# Fitting an antibody to a C2H2-type domain-containing protein

The surface this antibody Fv covers on its target, a C2H2-type domain-containing protein, combines one face of a helix with neighbouring strands and loops. All structures and changes in binding here are predictions, not measurements.

Target: MKKVFCNLFGHHFSISKKVTQHIKEYKCIHCGKQVTTDVNGNLSTLTSELKDINATLEDIYQRRHRAEQQVA

Starting antibody: VH: EVQLQQSGAELVKAGASVKLSCPASGLYFYVELMHWVKQRPEQGLEWIGRIILANGKTKFDPKFQGKATITADTSSNTAYLQLSSLTSEDTAVYYCARGVYNLDDYWGQGTTLTVSS VL: DIQMTQSSSSFSVSLGDRVTITCKATEDIDKALAWYQQKPGSAPRLLISGASNLDTGVPSRFSGSGSGKDYTLSITSLQTEDVATYYCQQYLKDKKTFGGGTKLEIK

Structure prediction before any mutation:
């Protein structure tokens, strides 16, 4: 099982989403475990609540960027 | 050590509605959440639902859909729990818990709701 | 839905004891587990998040462990102020669920 493999050899996380400059989501390329940046800058399990928080942050960040471009 | 100051105890007749309040911090507005938890006398804790303060989006335990409404007022930094069609099963202490980025470190003192017939 | 079971509803304990409280989930919750302490008349207090991460200000005699479906809270050298009810909570999915609680009582 790929999960047992990761327990023995560790996870290999790659970025799956850049939420903001500092907040990212990651997925293990072997077992599919998902993690995200927590409030302390460490990686923690990507729970459903954190997915909703990250989606909110991404939306606010993108709306701010779009509004700044239109002021020209 | 920090405790959220919830609204005071309520005695309300069966069939009525009630609206309970809990202050939000406003410091981490974009990532701040407010959770509501029910505890009936000598019973365990039940999660009701939560609201993301930045956009007002809610999630609920399905058994509270139709019973509970969660809202927030950004101008007063206050979250609300409204309970409708009250019955004796709604007699409980209701806690709010403030979360910042999935950490629920600050709880309110609880609001005691008593539903009378 | 993920259900959380605490197999013991209460323990009779003595001061200085080592106490272990267990919590079992119906699904793998990937360490998305918190432990709360609740004293009579008070709100719950967060002790541990992420199955093993001690919250700030919580005494080091508290520890948490586990993975998958099976989790434990341990208290070494029990103190009088540790007499309380302890709840586990999973927060992996949208609906959060608490265990039924485990009450510690002094013999």
């Amino acid at each position: 099982m790929k999960k047992v493999f990761c327990n023995l050899f560790g996870h290999h996380f790659s970025i799956s989403k850049k939420v903001t400059q500092h907040i990212k989501e990651y997925k293990c390329i072997h077992c599919g475990k998902q993690v995200t940046t927590d409030v302390n800058g460490n990686l923690s399990t990507l729970t459903s609540e954190l997915k909703d928080i990250n989606a909110t942050l991404e939306d606010i960040y993108q709306r701010r960027h779009r509004a700044e471009q239109q002021v020209a | 050590e920090v405790q959220l100051q919830q609204s005071g105890a309520e005695l309300v007749k069966a069939g009525a509605s009630v609206k309970l309040s809990c202050p939000a911090s406003g410091l981490y507005f974009y990532v701040e959440l407010m959770h509501w938890v029910k505890q009936r006398p000598e019973q365990g804790l039940e999660w009701i639902g939560r609201i993301i303060l930045a956009n007002g989006k809610t999630k609920f335990d399905p058994k509270f859909q139709g019973k509970a409404t969660i809202t927030a007022d950004t101008s007063s930094n206050t979250a609300y729990l409204q309970l409708s069609s009250l019955t004796s099963e709604d007699t409980a202490v209701y806690y709010c818990a403030r979360g910042v980025y999935n950490l629920d470190d600050y709880w309110g003192q609880g609001t005691t709701l008593t539903v009378s017939s | 839905d993920i259900q959380m079971t605490q197999s013991s509803s209460s323990f009779s304990v003595s001061l200085g004891d080592r106490v272990t409280i267990t919590c079992k989930a119906t699904e793998d919750i990937d360490k998305a587990l918190a432990w709360y302490q609740q004293k009579p008349g008070s709100a719950p207090r967060l002790l541990i998040s992420g199955a093993s991460n001690l919250d700030t200000g919580v005494p080091s005699r508290f520890s948490g462990s586990g993975s998958g479906k099976d989790y434990t809270l341990s208290i070494t050298s029990l103190q009088t102020e540790d007499v309380a009810t302890y709840y586990c909570q999973q927060y992996l999915k949208d609906k959060k669920t608490f265990g039924g609680g485990t009450k510690l009582e002094i013999k």

H: and L: mark heavy- and light-chain residues, numbered sequentially along each chain. Unprefixed residues are the target's. Each trial changes the parent, the best design so far.

## Trial 1: CDR-H1

Q: H:Tyr30 rests on Ile60, and H:Leu33 on Glu49 and Ile53. Is binding lost with H:Y30T and H:L33N?

A: Yes, predicted binding plummets, and no reliable pose emerges. Smaller polar side chains probably suit these helix isoleucines poorly.

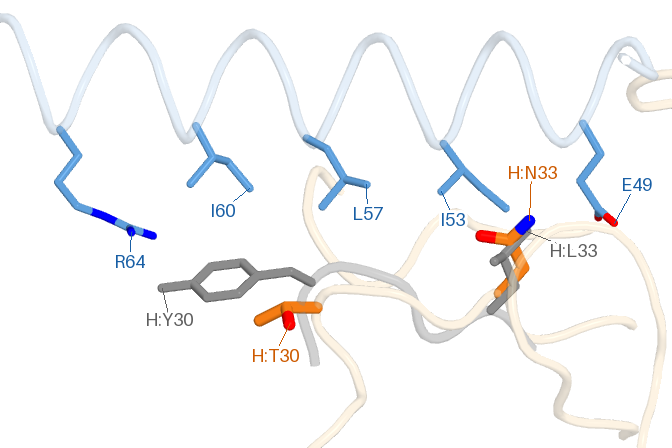
H:Y30T and H:L33N on the parent's pose near Ile53 and Ile60, with old side chains gray, new ones orange and target residues blue. The close-ups each come from a single predicted structure, whose polar contacts are dashed; the description keeps to bonds found in a majority of the models.

## Trial 2: CDR-H3 and CDR-L1

Q: H:Tyr101 contacts Ile23, Asp38, Val39, Ile53 and Leu57, hydrogen-bonding to Asn54 and Thr37's backbone. H:Gly99 is free, and L:Ala32 grazes Thr47. With H:G99S, H:Y101R and L:A32Q, would binding remain the same?

A: No, it is predicted to increase, making this the parent. H:Arg101 keeps both hydrogen bonds and lies against Val39 and Leu50. H:Ser99 brushes Glu49, while L:Gln32 gains a possibly helpful hydrogen bond to Thr45.

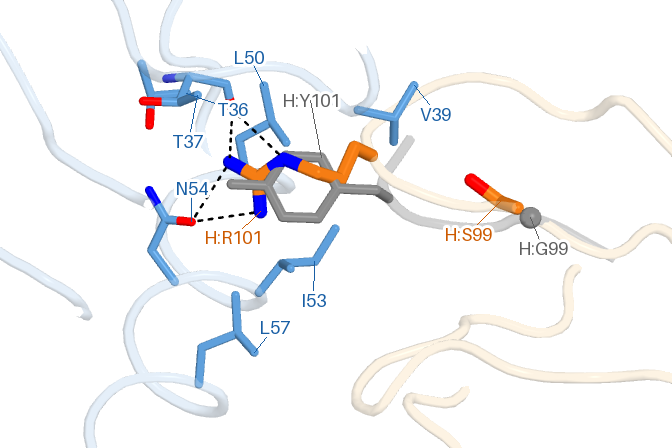
H:Y101R and H:G99S with Thr37, Val39 and Asn54.

## Trial 3: CDR-H2 and CDR-L1

Q: H:Ala54 grazes Thr56, while L:Asp30 salt-bridges Lys33 and hydrogen-bonds to Thr45. Do H:A54T and L:D30G make the binder less sticky?

A: Yes, far less in the prediction, with placement uncertain. Glycine cannot replace the aspartate's charge, a plausible cause.

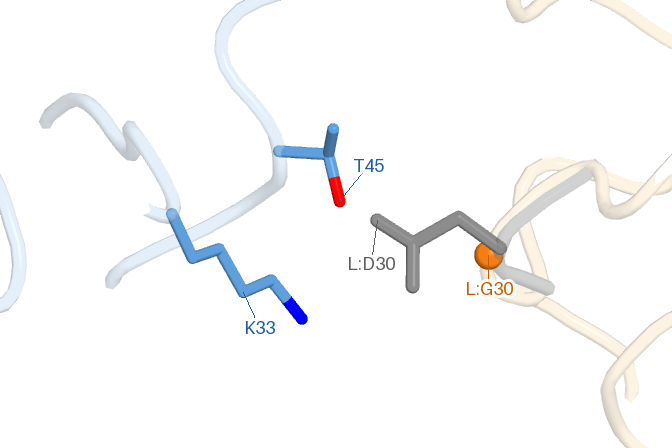
L:D30G on the parent's pose, with Lys33 and Thr45.

## Trial 4: CDR-H1 and CDR-L2

Q: H:Leu33 meets Glu49 and Ile53, while L:Asp55 has no steady partner. Is binding lost with H:L33V and L:D55Q?

A: No, the prediction improves, and both carry forward. H:Val33 keeps Ile53, and L:Gln55 remains unengaged. A smaller nonpolar residue may fit more comfortably.

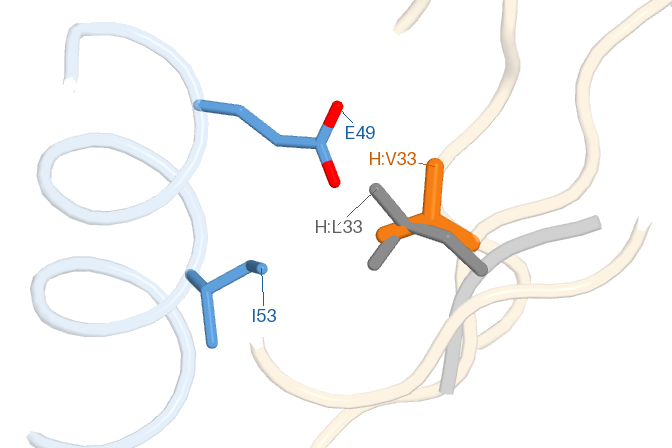
H:L33V with Glu49 and Ile53.

## Trial 5: CDR-H1 and CDR-L1

Q: H:Val33 touches Ile53, and L:Gln32 hydrogen-bonds to Thr45. With H:V33S and L:Q32Y, would binding hold steady?

A: No, predicted binding decreases. H:Ser33 leaves Ile53 to hydrogen-bond with Glu49, and L:Tyr32 leans on Lys33, Ser44 and Thr45 without glutamine's bond. Either exchange could be costly.

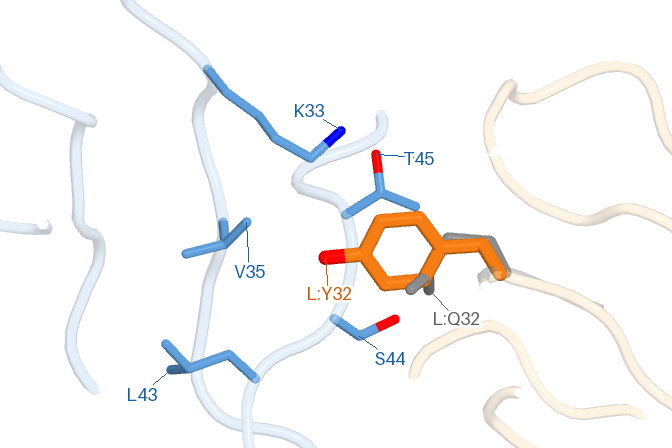
L:Q32Y with Lys33, Ser44 and Thr45, the parent overlaid on the new pose.

## Trial 6: CDR-H3

Q: H:Ser99 brushes Glu49, and H:Leu103 meets Val39. Do H:S99R and H:L103S reduce stickiness?

A: No, it is predicted to be similar, and the parent stays. H:Arg99 only skims Glu49, and H:Ser103 loses Val39, suggesting that contact is dispensable.

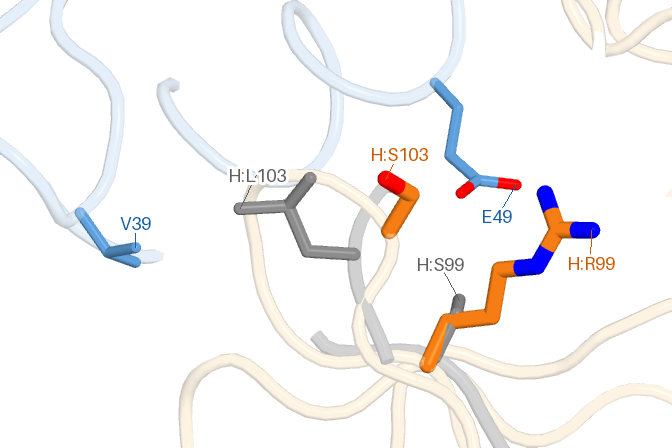
H:L103S and H:S99R with Val39 and Glu49.

## Trial 7: CDR-H2, CDR-H3 and CDR-L3

Q: H:Ile52 rests on Asp52, H:Arg101 bonds to Thr37 and Asn54, and L:Asp94 to Ser48 and Glu49's backbone. Is binding lost with H:I52F, H:R101K and L:D94G?

A: Yes, the predicted decline is steep, with no trustworthy pose. Lysine may not reproduce arginine's hydrogen bonds, though the other changes could matter equally.

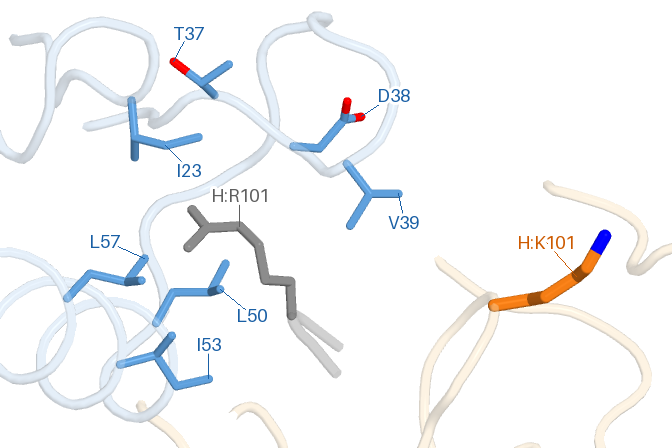
H:R101K on the parent's pose, with Thr37, Val39 and Leu50.

## Trial 8: CDR-H1, CDR-L1 and CDR-L3

Q: H:Val31 covers Ile53, Thr56 and Leu57, L:Asp30 pairs with Lys33, and L:Tyr91 skims Thr47. With H:V31E, L:D30Y and L:Y91S, would binding be unchanged?

A: No, it is expected to fall. L:Tyr30 swaps the salt bridge for a hydrogen bond to Lys3, and H:Glu31 puts charge against Ile53 and Leu57, both plausibly unfavorable. L:Ser91 still skims Thr47.

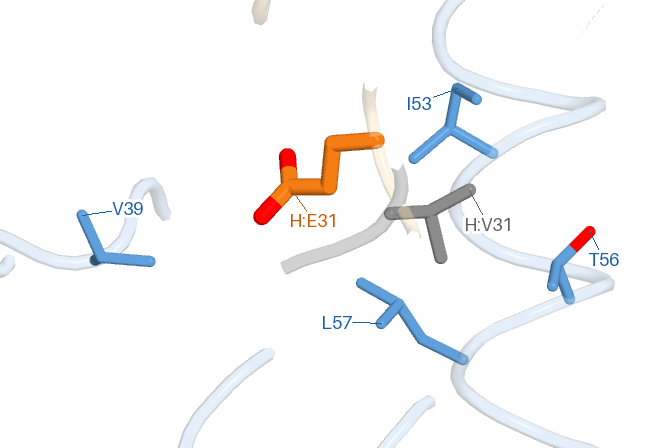
H:V31E with Ile53, Thr56 and Leu57.

## Trial 9: CDR-H1 and CDR-L3

Q: H:Val33 contacts Ile53, L:Leu92 grazes Thr45 and Thr47, and L:Lys96 salt-bridges Glu49. Do H:V33K, L:L92K and L:K96H lessen stickiness?

A: Yes, drastically in the model, which cannot place the antibody confidently. A long, charged residue may fit badly beside Ile53.

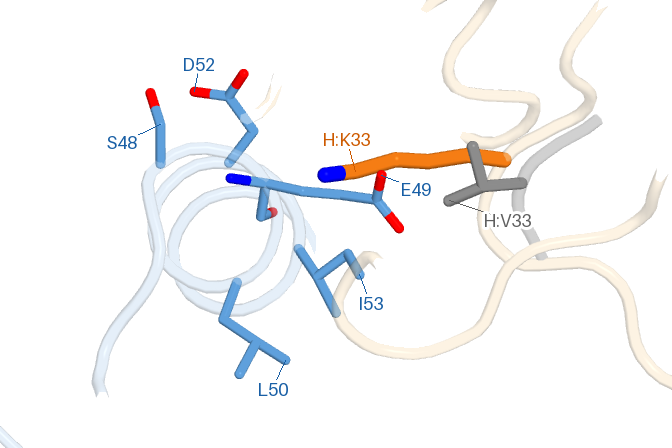
H:V33K on the parent's pose, with Glu49 and Ile53.

## Trial 10: CDR-H1 and CDR-L3

Q: H:Tyr30 now touches Ile23 and Leu57, while L:Lys96 pairs with Glu49. Is binding lost with H:Y30L and L:K96V?

A: No, predicted binding is roughly preserved, and the parent stays. H:Leu30 covers Leu57 and Ile60. L:Val96 loses the salt bridge, perhaps offset by H:Arg50 reaching Ser48 and Glu49.

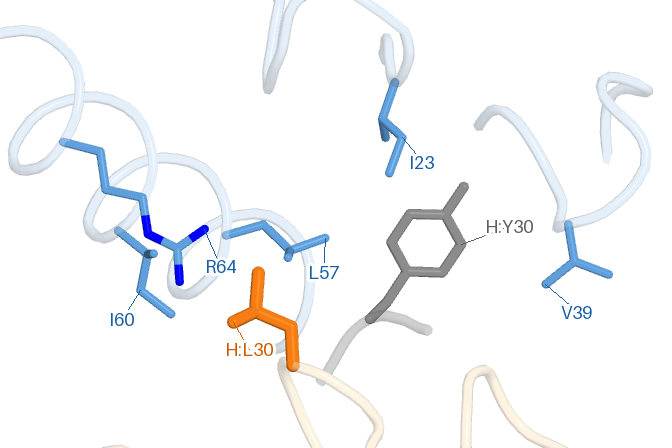
H:Y30L with Ile23, Leu57 and Ile60.

## Trial 11: All three heavy-chain loops

Q: H:Tyr30 meets Ile23 and Leu57, while H:Phe29, H:Lys57 and H:Val100 lack steady partners. With H:F29G, H:Y30I, H:K57L and H:V100N, would binding stay level?

A: No, it rises in the prediction, and all four are kept. H:Ile30 covers Leu57 and Ile60, H:Asn100 grazes Ile53, and the other two remain free. H:Arg101 also reaches Ile53, so the loops may be settling better.

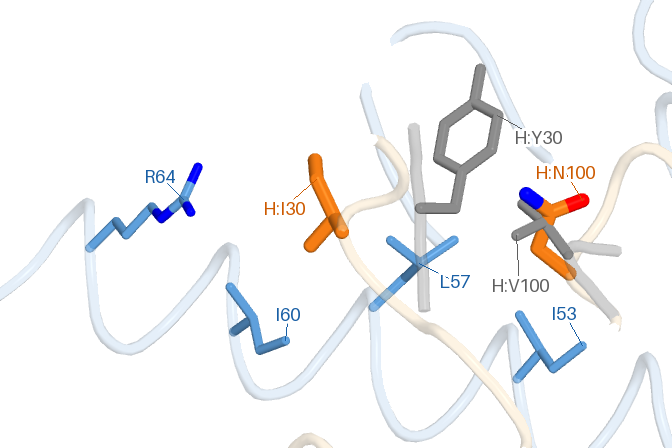
H:Y30I and H:V100N with Ile53, Leu57 and Ile60, the parent overlaid on the new pose.

## Trial 12: CDR-H2 and CDR-L1

Q: H:Arg50 salt-bridges Asp52, and L:Gln32 bonds to Thr45. Do H:R50F and L:Q32E make the binder less sticky?

A: Yes, much less by prediction. L:Glu32 retains glutamine's contacts, whereas H:Phe50 hardly reaches Asp52, making the missing salt bridge the likelier cause.

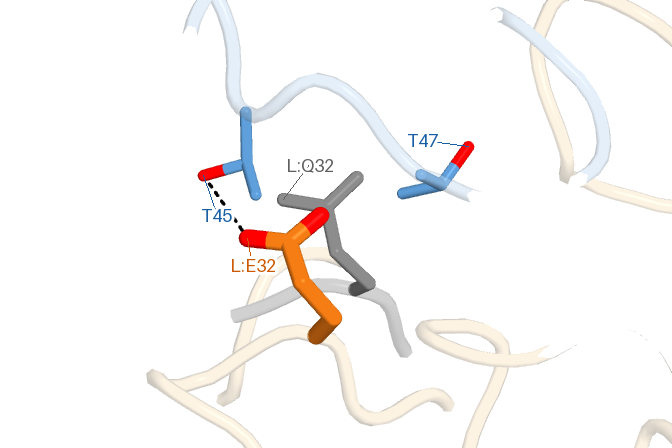
L:Q32E with Thr45 and Thr47.

## Trial 13: CDR-H1, CDR-H3 and CDR-L3

Q: H:Val33 touches Ile53, H:His35 bonds to Glu49, H:Arg101 bonds to Thr37 and Asn54, and L:Asp94 sits near like-charged Asp52. Is binding lost with H:V33Y, H:H35Y, H:R101F and L:D94H?

A: Yes, predicted binding drops sharply. H:Tyr33 meets Glu49 and Ile53, and L:His94 bonds to Glu49 and Asp52. However, H:Tyr35 and H:Phe101 lose their predecessors' hydrogen bonds, which may outweigh those gains.

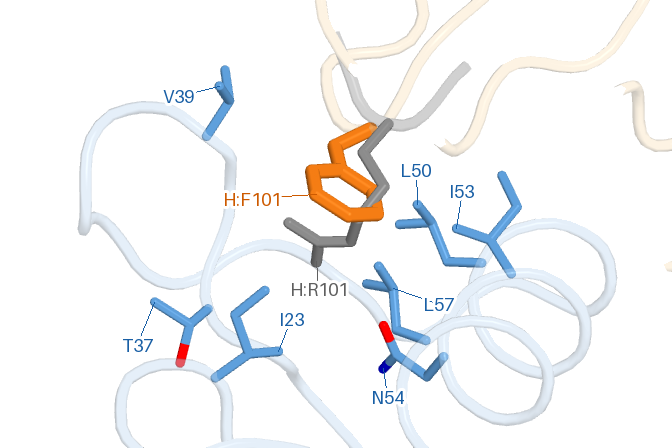
H:R101F with Ile23, Thr37 and Asn54.

## Trial 14: CDR-H2 and CDR-H3

Q: H:Arg50 pairs with Asp52, H:Asn100 grazes Ile53, and H:Asn102 meets Val39. With H:R50M, H:N100Q and H:N102R, would binding remain the same?

A: No, it is predicted to fall greatly, leaving the pose unresolved. Methionine cannot form the salt bridge, and the larger CDR-H3 residues may crowd the interface.

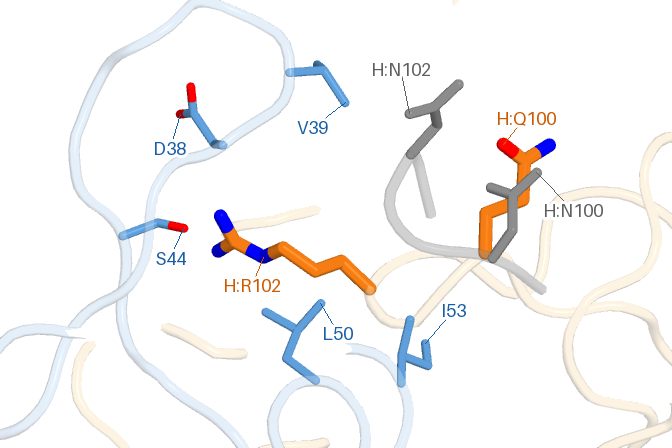
H:N102R and H:N100Q on the parent's pose, with Val39 and Ile53.

## Trial 15: CDR-H2, CDR-H3 and CDR-L3

Q: H:Ala54 skims Thr56 and Ile60, and L:Tyr91 skims Thr47. H:Arg101 bonds to Thr37 and Asn54, and L:Leu92's backbone to Ser48's. Do H:A54T, H:R101F, L:Y91W and L:L92M reduce stickiness?

A: Yes, modelled binding weakens. H:Thr54 rests on Thr56 and L:Trp91 still skims Thr47, but H:Phe101 and L:Met92 lack the earlier hydrogen bonds, a likely cost.

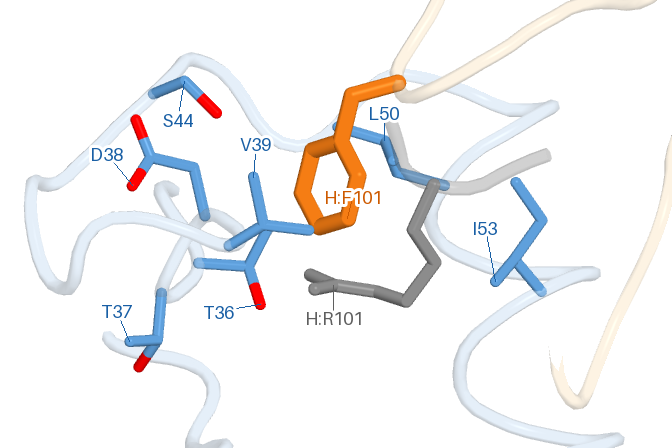
H:R101F with Asp38, Val39 and Leu50.

## Trial 16: CDR-L3

Q: L:Tyr91 brushes Thr47, and L:Lys93 brushes Ser48. Is binding lost with L:Y91A and L:K93R?

A: No, the prediction barely moves, and the parent stays. Both contacts remain glancing, so the aromatic ring appears optional.

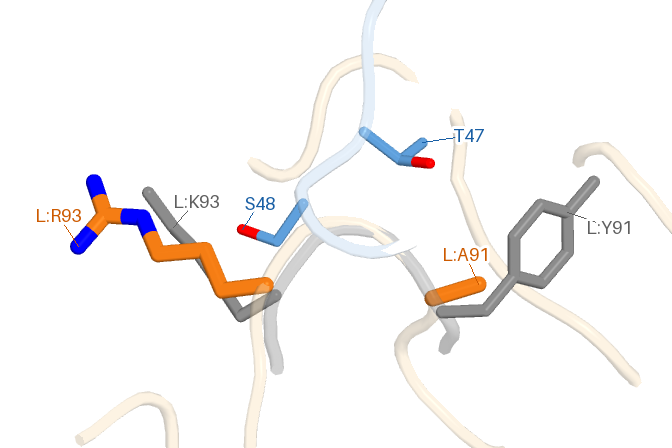
L:Y91A and L:K93R with Thr47 and Ser48.

## Trial 17: CDR-H3 and CDR-L3

Q: Neither H:Leu103 nor L:Lys95 steadily touches the target. With H:L103G and L:K95P, would binding be unchanged?

A: No, predicted binding increases, giving a new parent. Neither replacement contacts the target, so the cause is unclear. Flexible glycine and rigid proline may reshape their loops, as L:Asp94 gains a backbone hydrogen bond to Ser48.

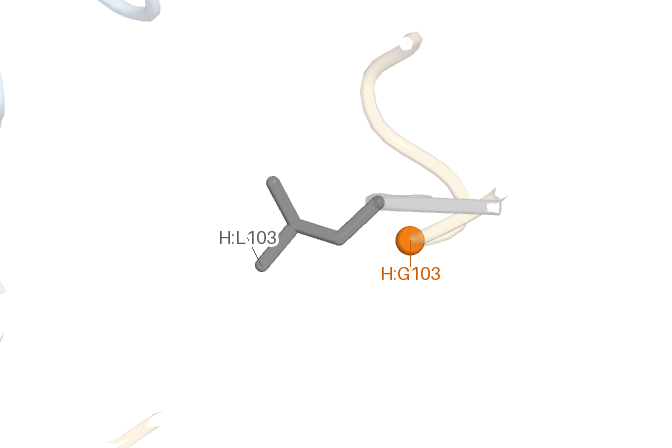
H:L103G, with no target residue close enough to draw.

## Trial 18: CDR-H2 and CDR-L3

Q: H:Ile52 lies against Asp52 and Thr56, and L:Lys93 grazes Ser48. Do H:I52R and L:K93S lessen stickiness?

A: Yes, the predicted loss is large. L:Ser93 still grazes Ser48. H:Arg52 touches Asp52 and Ile53 and bonds to Thr56, but H:Lys59 loses its salt bridge to Asp52, possibly through crowding.

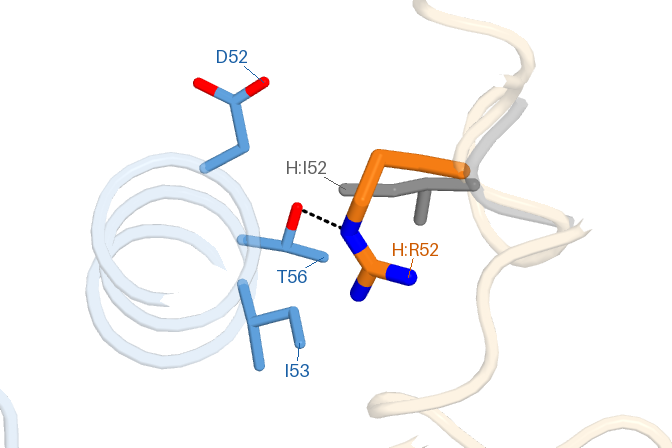
H:I52R with Asp52, Ile53 and Thr56.

## What this target wants

The best design comes from trial 17 and includes the changes from trials 2, 4 and 11. It has a confidently modelled interface and is predicted to bind far better than the start.

Final antibody: VH: EVQLQQSGAELVKAGASVKLSCPASGLYGIVEVMHWVKQRPEQGLEWIGRIILANGLTKFDPKFQGKATITADTSSNTAYLQLSSLTSEDTAVYYCARSNRNGDDYWGQGTTLTVSS VL: DIQMTQSSSSFSVSLGDRVTITCKATEDIDKQLAWYQQKPGSAPRLLISGASNLQTGVPSRFSGSGSGKDYTLSITSLQTEDVATYYCQQYLKDPKTFGGGTKLEIK

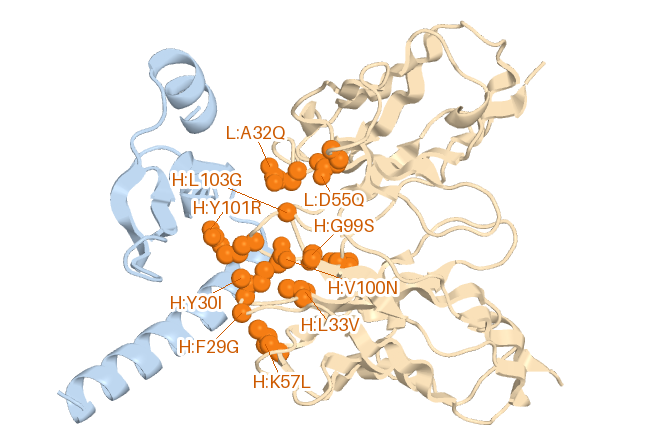
The final complex, target pale blue and binder pale orange, with changed side chains as orange spheres.

Because changes come in groups, each position's role is inferred. The predictions favor nonpolar residues at H:30, H:31 and H:33 along the helix face bearing Ile53, Leu57 and Ile60, with compact valine at H:33. At H:101, they favor arginine, which combines packing with hydrogen bonds to Asn54 and Thr37's backbone.

They also favor matched charges, with H:Arg50 and H:Lys59 against Asp52 and L:Asp30 against Lys33, alongside L:Gln32 bonding to Thr45. L:91 and H:103 tolerate small side chains.

The predictions argue against polar or bulky residues at H:33, larger ones at H:52, phenylalanine or lysine at H:101, and removing the charge at H:50 or L:30.